The target is a tetratricopeptide repeat protein from Allobacillus, or possibly one domain of it. The site is a largely helical surface that mixes hydrophobic and aromatic side chains with amides and charged groups.

Target sequence: MEEQLNQAMTLRENGELNKSKSLLVELAEIYPFYASINYECAQSLMLVGKESEAVPYFEQALRLGLPSEALADTYIYLSQGYQVIGDQERAIEAFQKGNQLKQEQNKLEQHQRAVDANKVTE

Starting minibinder, 87 residues: SAEIRAKLTALLAAFFRPLREYQRLEARSAAEDDEEPGGDDEEEESEEDRERMEELQDLLEYYFMETYELFEELRREEEEEEEEEDR

Predicted starting complex, target first:
């Protein structure tokens, strides 16, 4: 599993997007309950312009649990998938959630920089 | 309101292609950072990619701010509607 995932990432980085997508789709079928595999499969589908096909994989990744750093992007990409499907209400809701999470991340980063800037040197 | 939601739909449609292009460039750029920082055979292409990514980041930030403002307006309208129902 890990070796094939690394191979798929290397294919993506080399620009072989369709080959990477094919491998990740196969991996998601073999290992359907790993959030990371579903997320990367969905990403590969987005990269080759198959946004509607990516939707169930993003949804599964969200159900399985993603780290907070990936949540905002996942909702933004999911909103694009719903847009392609023609479900404008779900697209707006997903984008709103992703935008909200993005703003929360920015606030946390600004707070951390302020704390670091005010920290007394020891 | 339906009018705000129509504006949001139009902004989301405009957001779609720049995000896809950024996504593809980001995937390529990450590979160059991780494995061989000294492998410089295509350094000019890498700089063009970086410049394009900066342009796309500025555009994407613009769309995020525009949609954020519309979401806030929608939220205020929902609060006004709730107040009217309570009287």
């Amino acid at each position: 599993m890990e070796e094939q995932l690394n191979q798929a990432m290397t294919l993506r980085e080399n620009g072989e997007l369709n080959k990477s997508k094919s491998l990740l789709v196969e991996l998601a079928e073999i290992y359907p309950f790993y959030a990371s595999i579903n997320y990367e499969c969905a990403q590969s589908l987005m990269l080759v312009g198959k946004e509607s096909e990516a939707v169930p994989y993003f949804e599964q990744a969200l159900r399985l649990g993603l780290p907070s750093e990936a949540l905002a992007d996942t909702y933004i990409y999911l909103s694009q998938g719903y847009q392609v499907i023609g479900d404008q209400e779900r697209a707006i809701e997903a984008f709103q959630k992703g935008n909200q999470l993005k703003q929360e991340q920015n606030k946390l980063e600004q707070h951390q920089r302020a704390v670091d800037a005010n920290k007394v040197t020891e | 309101s339906a009018e705000i939601r129509a504006k949001l739909t139009a902004l989301l449609a405009a957001f779609f292609r720049p995000l896809r292009e950024y996504q593809r460039l980001e995937a390529r750029s990450a590979a160059e950072d991780d494995e061989e920082p000294g492998g410089d055979d295509e350094e000019e292409e890498s700089e063009e990619d970086r410049e394009r990514m900066e342009e796309l980041q500025d555009l994407l930030e613009y769309y995020f701010m525009e949609t954020y403002e519309l979401f806030e307006e929608l939220r205020r309208e929902e609060e006004e509607e709730e107040e009217e129902e309570d009287r």

All structures and outcomes here are computed rather than measured, with each effect judged by comparing how predicted interfaces score. Substitutions are always in the binder, and each trial builds on the best design so far.

## Trial 1: Q23R and E35L

Q23R in the binder's first helix and E35L in its loop leave predicted binding essentially unchanged. Both make the binder less negative, but neither this variant nor the start can be placed reliably on the target, so there are no contacts to compare.

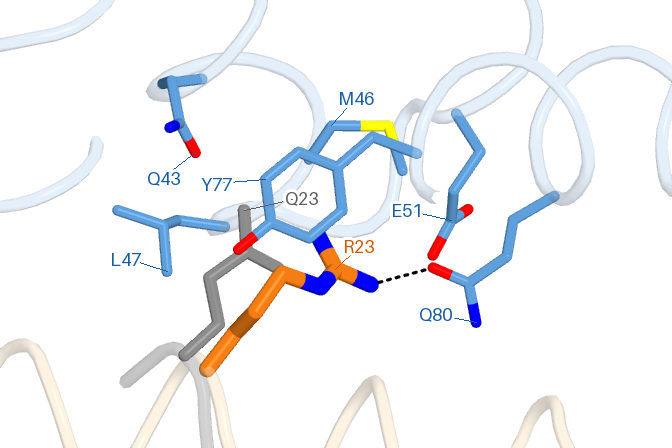
Q23R near target Leu47, Tyr77 and Gln80, with the old side chain gray, the new one orange and target residues blue. Here and below, any dashes link polar atoms that lie close in one sampled model; the text goes by what most predictions agree on, which may be fewer bonds.

## Trial 2: L8F and A31G

With L8F and A31G, the design scores below the start. Glycine may loosen the first helix and phenylalanine adds bulk to it, but the binder's placement is too uncertain to support either explanation.

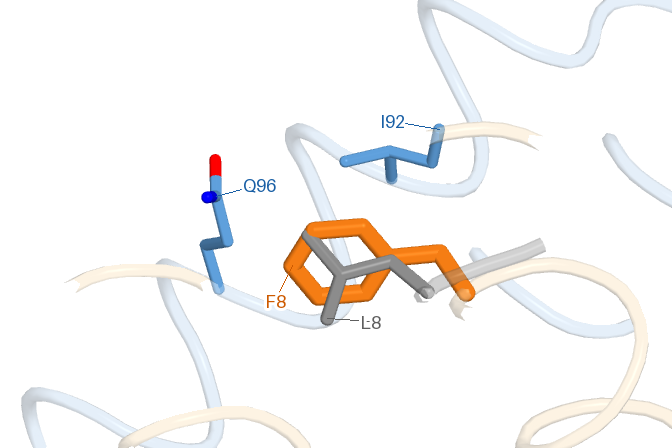
L8F with target Ile92 and Gln96.

## Trial 3: R5M and L19G

R5M and L19G reduce predicted binding. The first helix gives up a positive charge and trades a helix-favoring leucine for glycine, although again no dependable contacts account for the result.

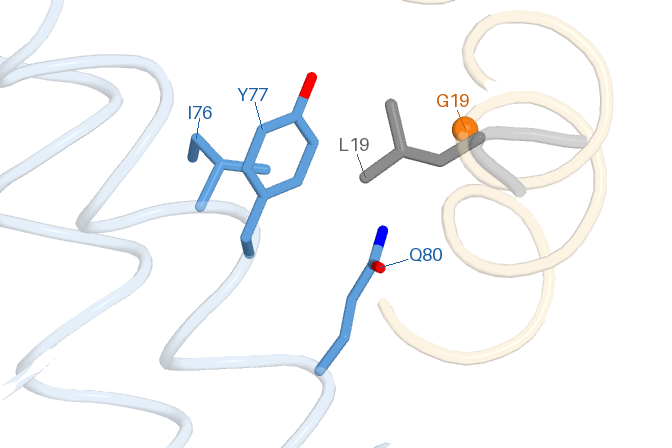
L19G with target Ile76, Tyr77 and Gln80.

## Trial 4: L19V and F71Y

Pairing L19V with F71Y, in the second helix, also scores below the start, which remains the best design so far. Valine suits a helix less well than leucine, but with the binder's position unresolved, that cause is only a guess.

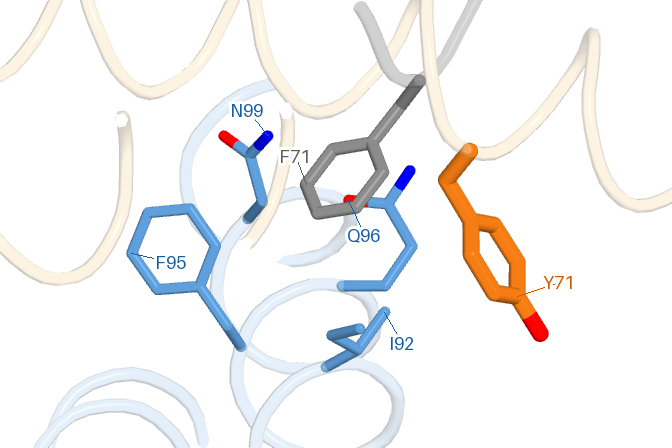
F71Y with target Ile92, Phe95, Gln96 and Asn99.

## Trial 5: F15Y and Y68S

F15Y and Y68S greatly improve predicted binding, and both are carried forward. The binder now takes up a well-defined position. Its Tyr15 lies against target Ile76 and Phe95, while its Ser68 hydrogen-bonds to target Asn99 and Gln103. A small hydroxyl side chain may fit beside these amides where tyrosine cannot, though either substitution could drive the gain.

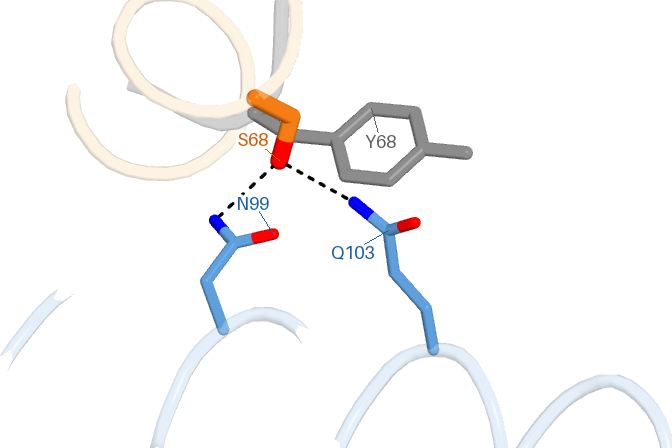
Y68S with target Asn99 and Gln103.

## Trial 6: Y15F and L19A

The variant with Y15F and L19A scores far below the best design so far. Binder Tyr15, whose ring meets target Ile76 and Phe95, loses its hydroxyl, and binder Leu19, which grazes target Ile76 and Gln80, is shortened. The complex becomes uncertain again, leaving the two effects unresolved.

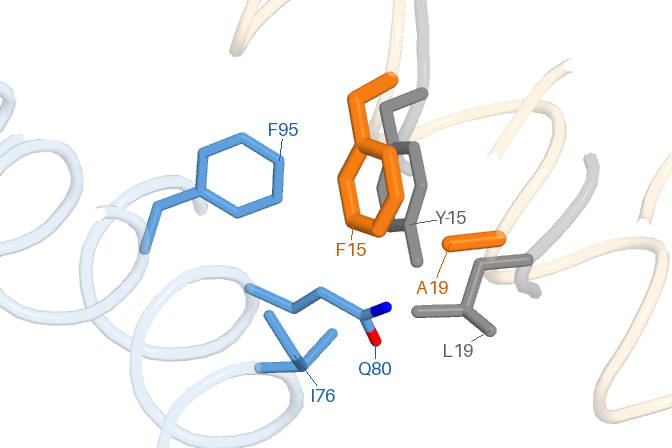
Y15F and L19A with target Ile76, Gln80 and Phe95.

## Trial 7: F16I and S68T

After F16I and S68T, predicted binding is sharply reduced, and no reliable arrangement remains. Beforehand, binder Phe16 rests on target Ser79, Gln80, Gln83 and Phe95, and binder Ser68 bonds to target Asn99 and Gln103. Both replacements branch next to the backbone, which may strain the helices or crowd these contacts.

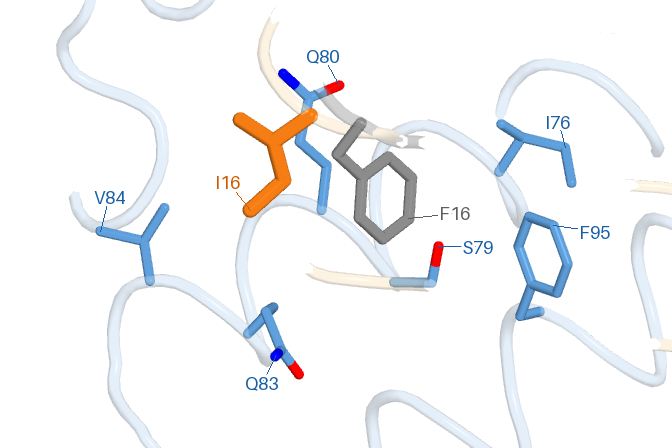
F16I with target Ser79, Gln80, Gln83 and Phe95.

## Trial 8: Y15F and D34S

Y15F with D34S greatly reduces predicted binding, even though D34S removes a negative charge near target Glu13. Binder Phe15 still meets target Ile76 and Phe95, but binder Phe16 leaves target Ser79, Gln83 and Phe95 for Glu51. Two large losses now share Y15F, suggesting that the hydroxyl matters, although neither isolates it and no hydrogen bond explains it.

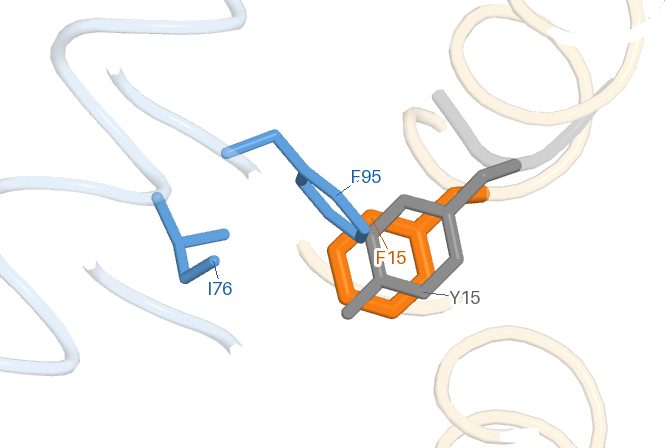
Y15F with target Ile76 and Phe95.

## Trial 9: L12M and Q23D

Together, L12M and Q23D score above the best design so far and are kept. Binder Met12 covers target Ala91, Ile92 and Phe95, just as leucine does. Where binder Gln23 only brushes target Leu47, Tyr77 and Gln80, aspartate sits against that tyrosine and hydrogen-bonds to it. A carboxylate is a good acceptor for a phenolic hydroxyl, so this bond plausibly contributes.

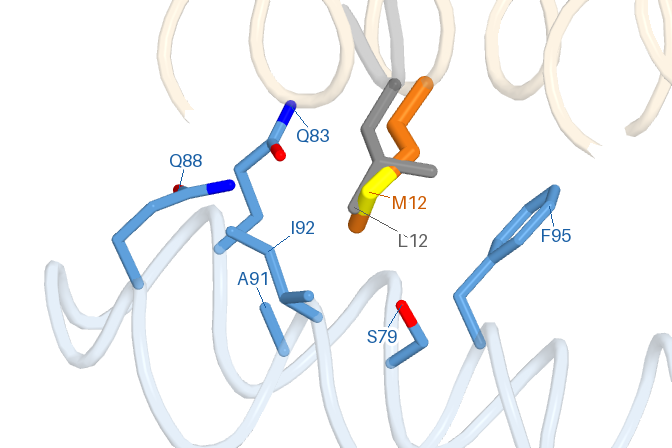
L12M with target Ala91, Ile92 and Phe95.

## Trial 10: M12F and F64W

M12F and F64W leave predicted binding much reduced. The binder shifts, taking its residue 12 from target Ala91, Ile92 and Phe95 to Met46, Tyr77 and Gln80. Binder residue 64 keeps target Asn99 and Lys102 but trades Gln103 for Ile76 and Phe95, both of which binder Tyr15 loses. The larger rings seem not to fit the earlier arrangement.

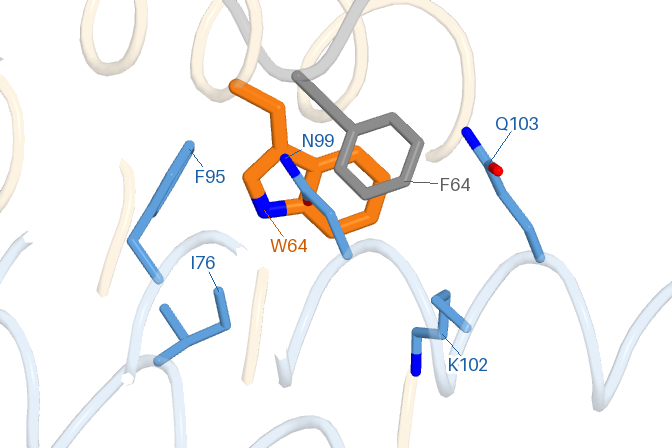
F64W with target Ile76, Phe95, Asn99 and Lys102.

## Trial 11: A13S and F64L

With A13S and F64L, predicted binding is improved, and both join the best design so far. Binder Ser13 hydrogen-bonds to target Gln83, which alanine scarcely reaches. Binder Leu64 retains target Asn99 and Lys102, exchanges Gln103 for Phe95, and adds a backbone hydrogen bond with Asn99. These gains apparently outweigh the lost bond between binder Ser68 and that same asparagine.

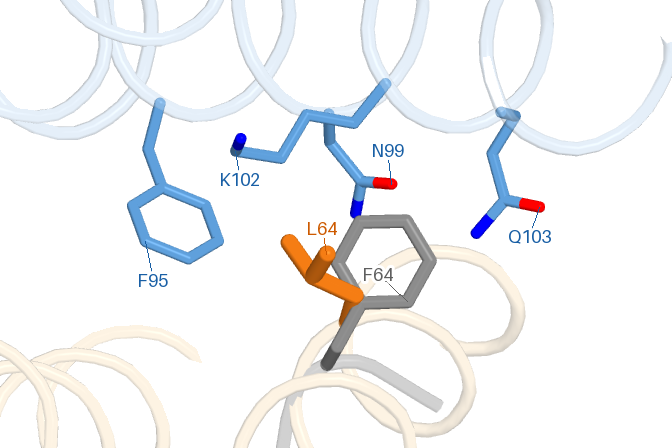
F64L with target Phe95, Asn99, Lys102 and Gln103.

## Trial 12: T9L and A31R

T9L and A31R score about level with the best design so far and are not kept. Binder Leu9 gives up threonine's hydrogen bond to target Gln88 but still touches it, adding contact with target Ile92 and a backbone bond with Gln83, perhaps an even trade. Binder Arg31, like alanine, lies against target Glu13 without a salt bridge.

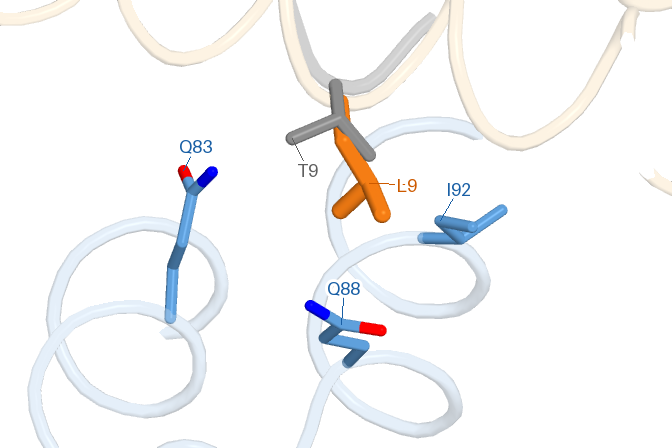
T9L with target Gln83, Gln88 and Ile92.

## Trial 13: A27V and F71Y

A27V and F71Y make little difference to predicted binding and are set aside. Binder Val27 adds target Leu47 to an existing contact with Arg12, while binder Tyr71 keeps target Ile92 and Gln96 but loses Phe95. The packing gained may offset the packing lost.

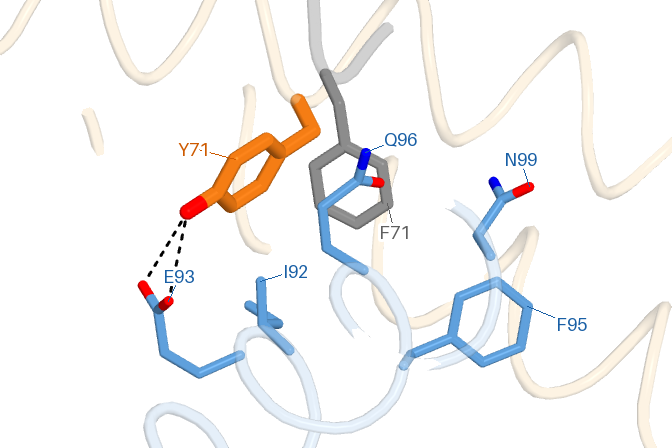
F71Y with target Ile92, Phe95 and Gln96.

## Trial 14: F16W and D23Q

Combining F16W with D23Q puts the variant far below the best design so far. Binder Trp16 stays on target Gln80 but moves from Ser79 and Phe95 to Glu51 and Val84. Binder Gln23 touches target Tyr77 without aspartate's hydrogen bond. The bulkier ring, the missing bond or both could be responsible.

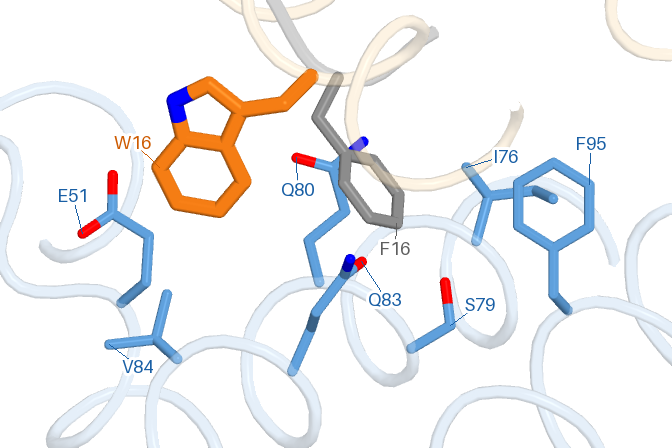
F16W with target Glu51, Ser79, Gln80, Val84 and Phe95.

## Trial 15: T9S and Y15W

T9S and Y15W reduce predicted binding steeply. Binder Ser9 preserves the hydrogen bond to target Gln88 but not threonine's packing, and binder Trp15 holds target Phe95 but loses Ile76. Binder Phe16 also leaves target Ser79 and Phe95, suggesting that the disturbance spreads along the helix.

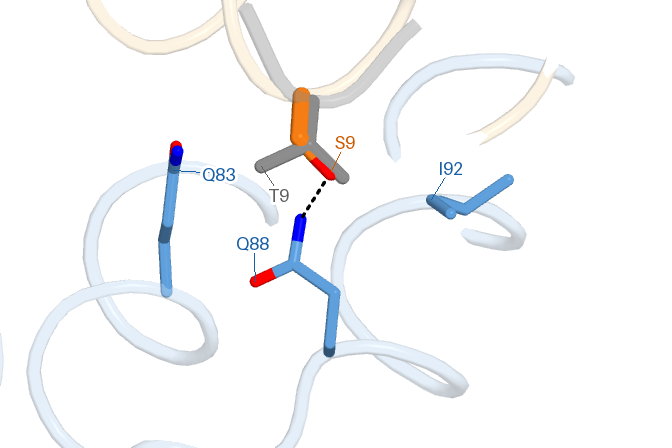
T9S with target Gln83, Gln88 and Ile92.

## Trial 16: F16D and A31V

With F16D and A31V, predicted binding is about unchanged, and neither is retained. Binder Asp16 keeps target Gln80, loses Ser79 and Phe95, and approaches the like-charged Glu51. Binder Val31 touches target Glu13 as alanine does. Although binder Met12 gains target Gln83, the contacts do not readily explain this tolerance.

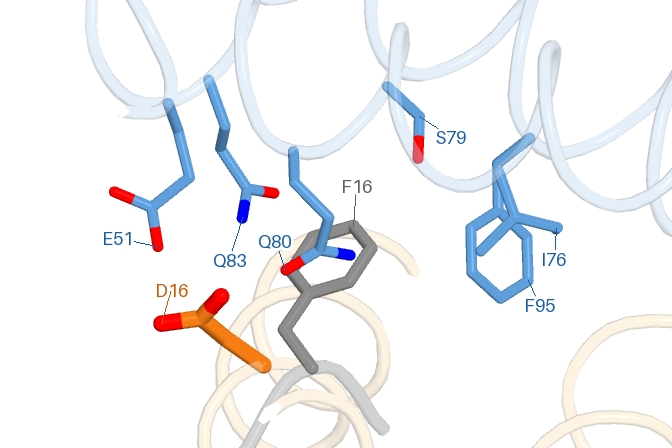
F16D with target Glu51, Ser79, Gln80 and Phe95.

## Trial 17: A30T and F71Y

A30T and F71Y score on a par with the best design so far, which stays in place. Binder Thr30 turns a glancing contact with target Glu13 into a hydrogen bond, while binder Tyr71 again loses target Phe95. The two effects may cancel, or both may be small.

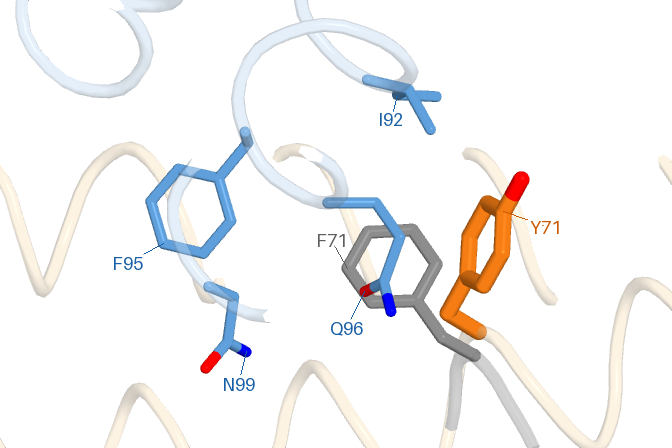
F71Y beside target Ile92, Phe95, Gln96 and Asn99.

## What this target wants

The best design overall comes from trial 11. It carries L12M, A13S, F15Y, Q23D, F64L and Y68S, scores far above the start, and has a confidently predicted interface.

Final sequence: SAEIRAKLTALMSAYFRPLREYDRLEARSAAEDDEEPGGDDEEEESEEDRERMEELQDLLEYYLMETSELFEELRREEEEEEEEEDR

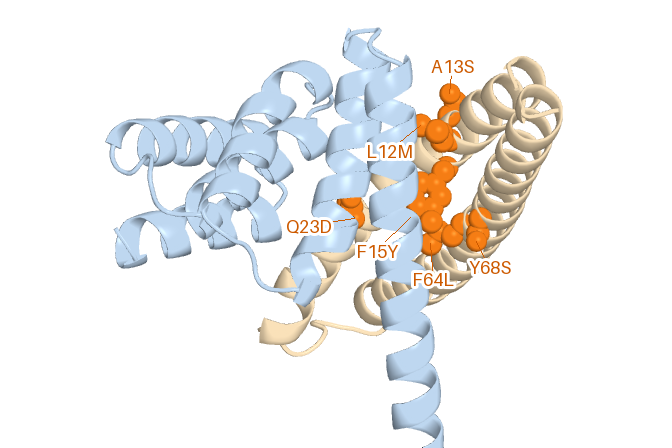
The final complex, with the target pale blue, the binder pale orange and side chains that differ from the start as orange spheres.

The predictions favor hydrophobic cover around target Phe95 and nearby Ile76 and Ile92. The binder supplies it with Met12, Tyr15 and Phe16 from its first helix and Leu64 and Phe71 from its second. A ring at binder position 16 appears dispensable, since aspartate is tolerated.

Around this patch, they favor short polar side chains. Binder Thr9, Ser13, Asp23 and Thr67 hydrogen-bond to target Gln88, Gln83, Tyr77 and Asn99, respectively, and serine is the favored residue among those tried at binder position 68. Binder Arg20 adds a salt bridge to target Glu51, though its contribution is untested.

The predictions disfavor designs with tryptophan at binder positions 15, 16 or 64, phenylalanine at 12 or 15, isoleucine at 16 together with threonine at 68, or a smaller residue in place of Leu19. Because every substitution is tested with a partner, these preferences apply most securely to the pairs tried.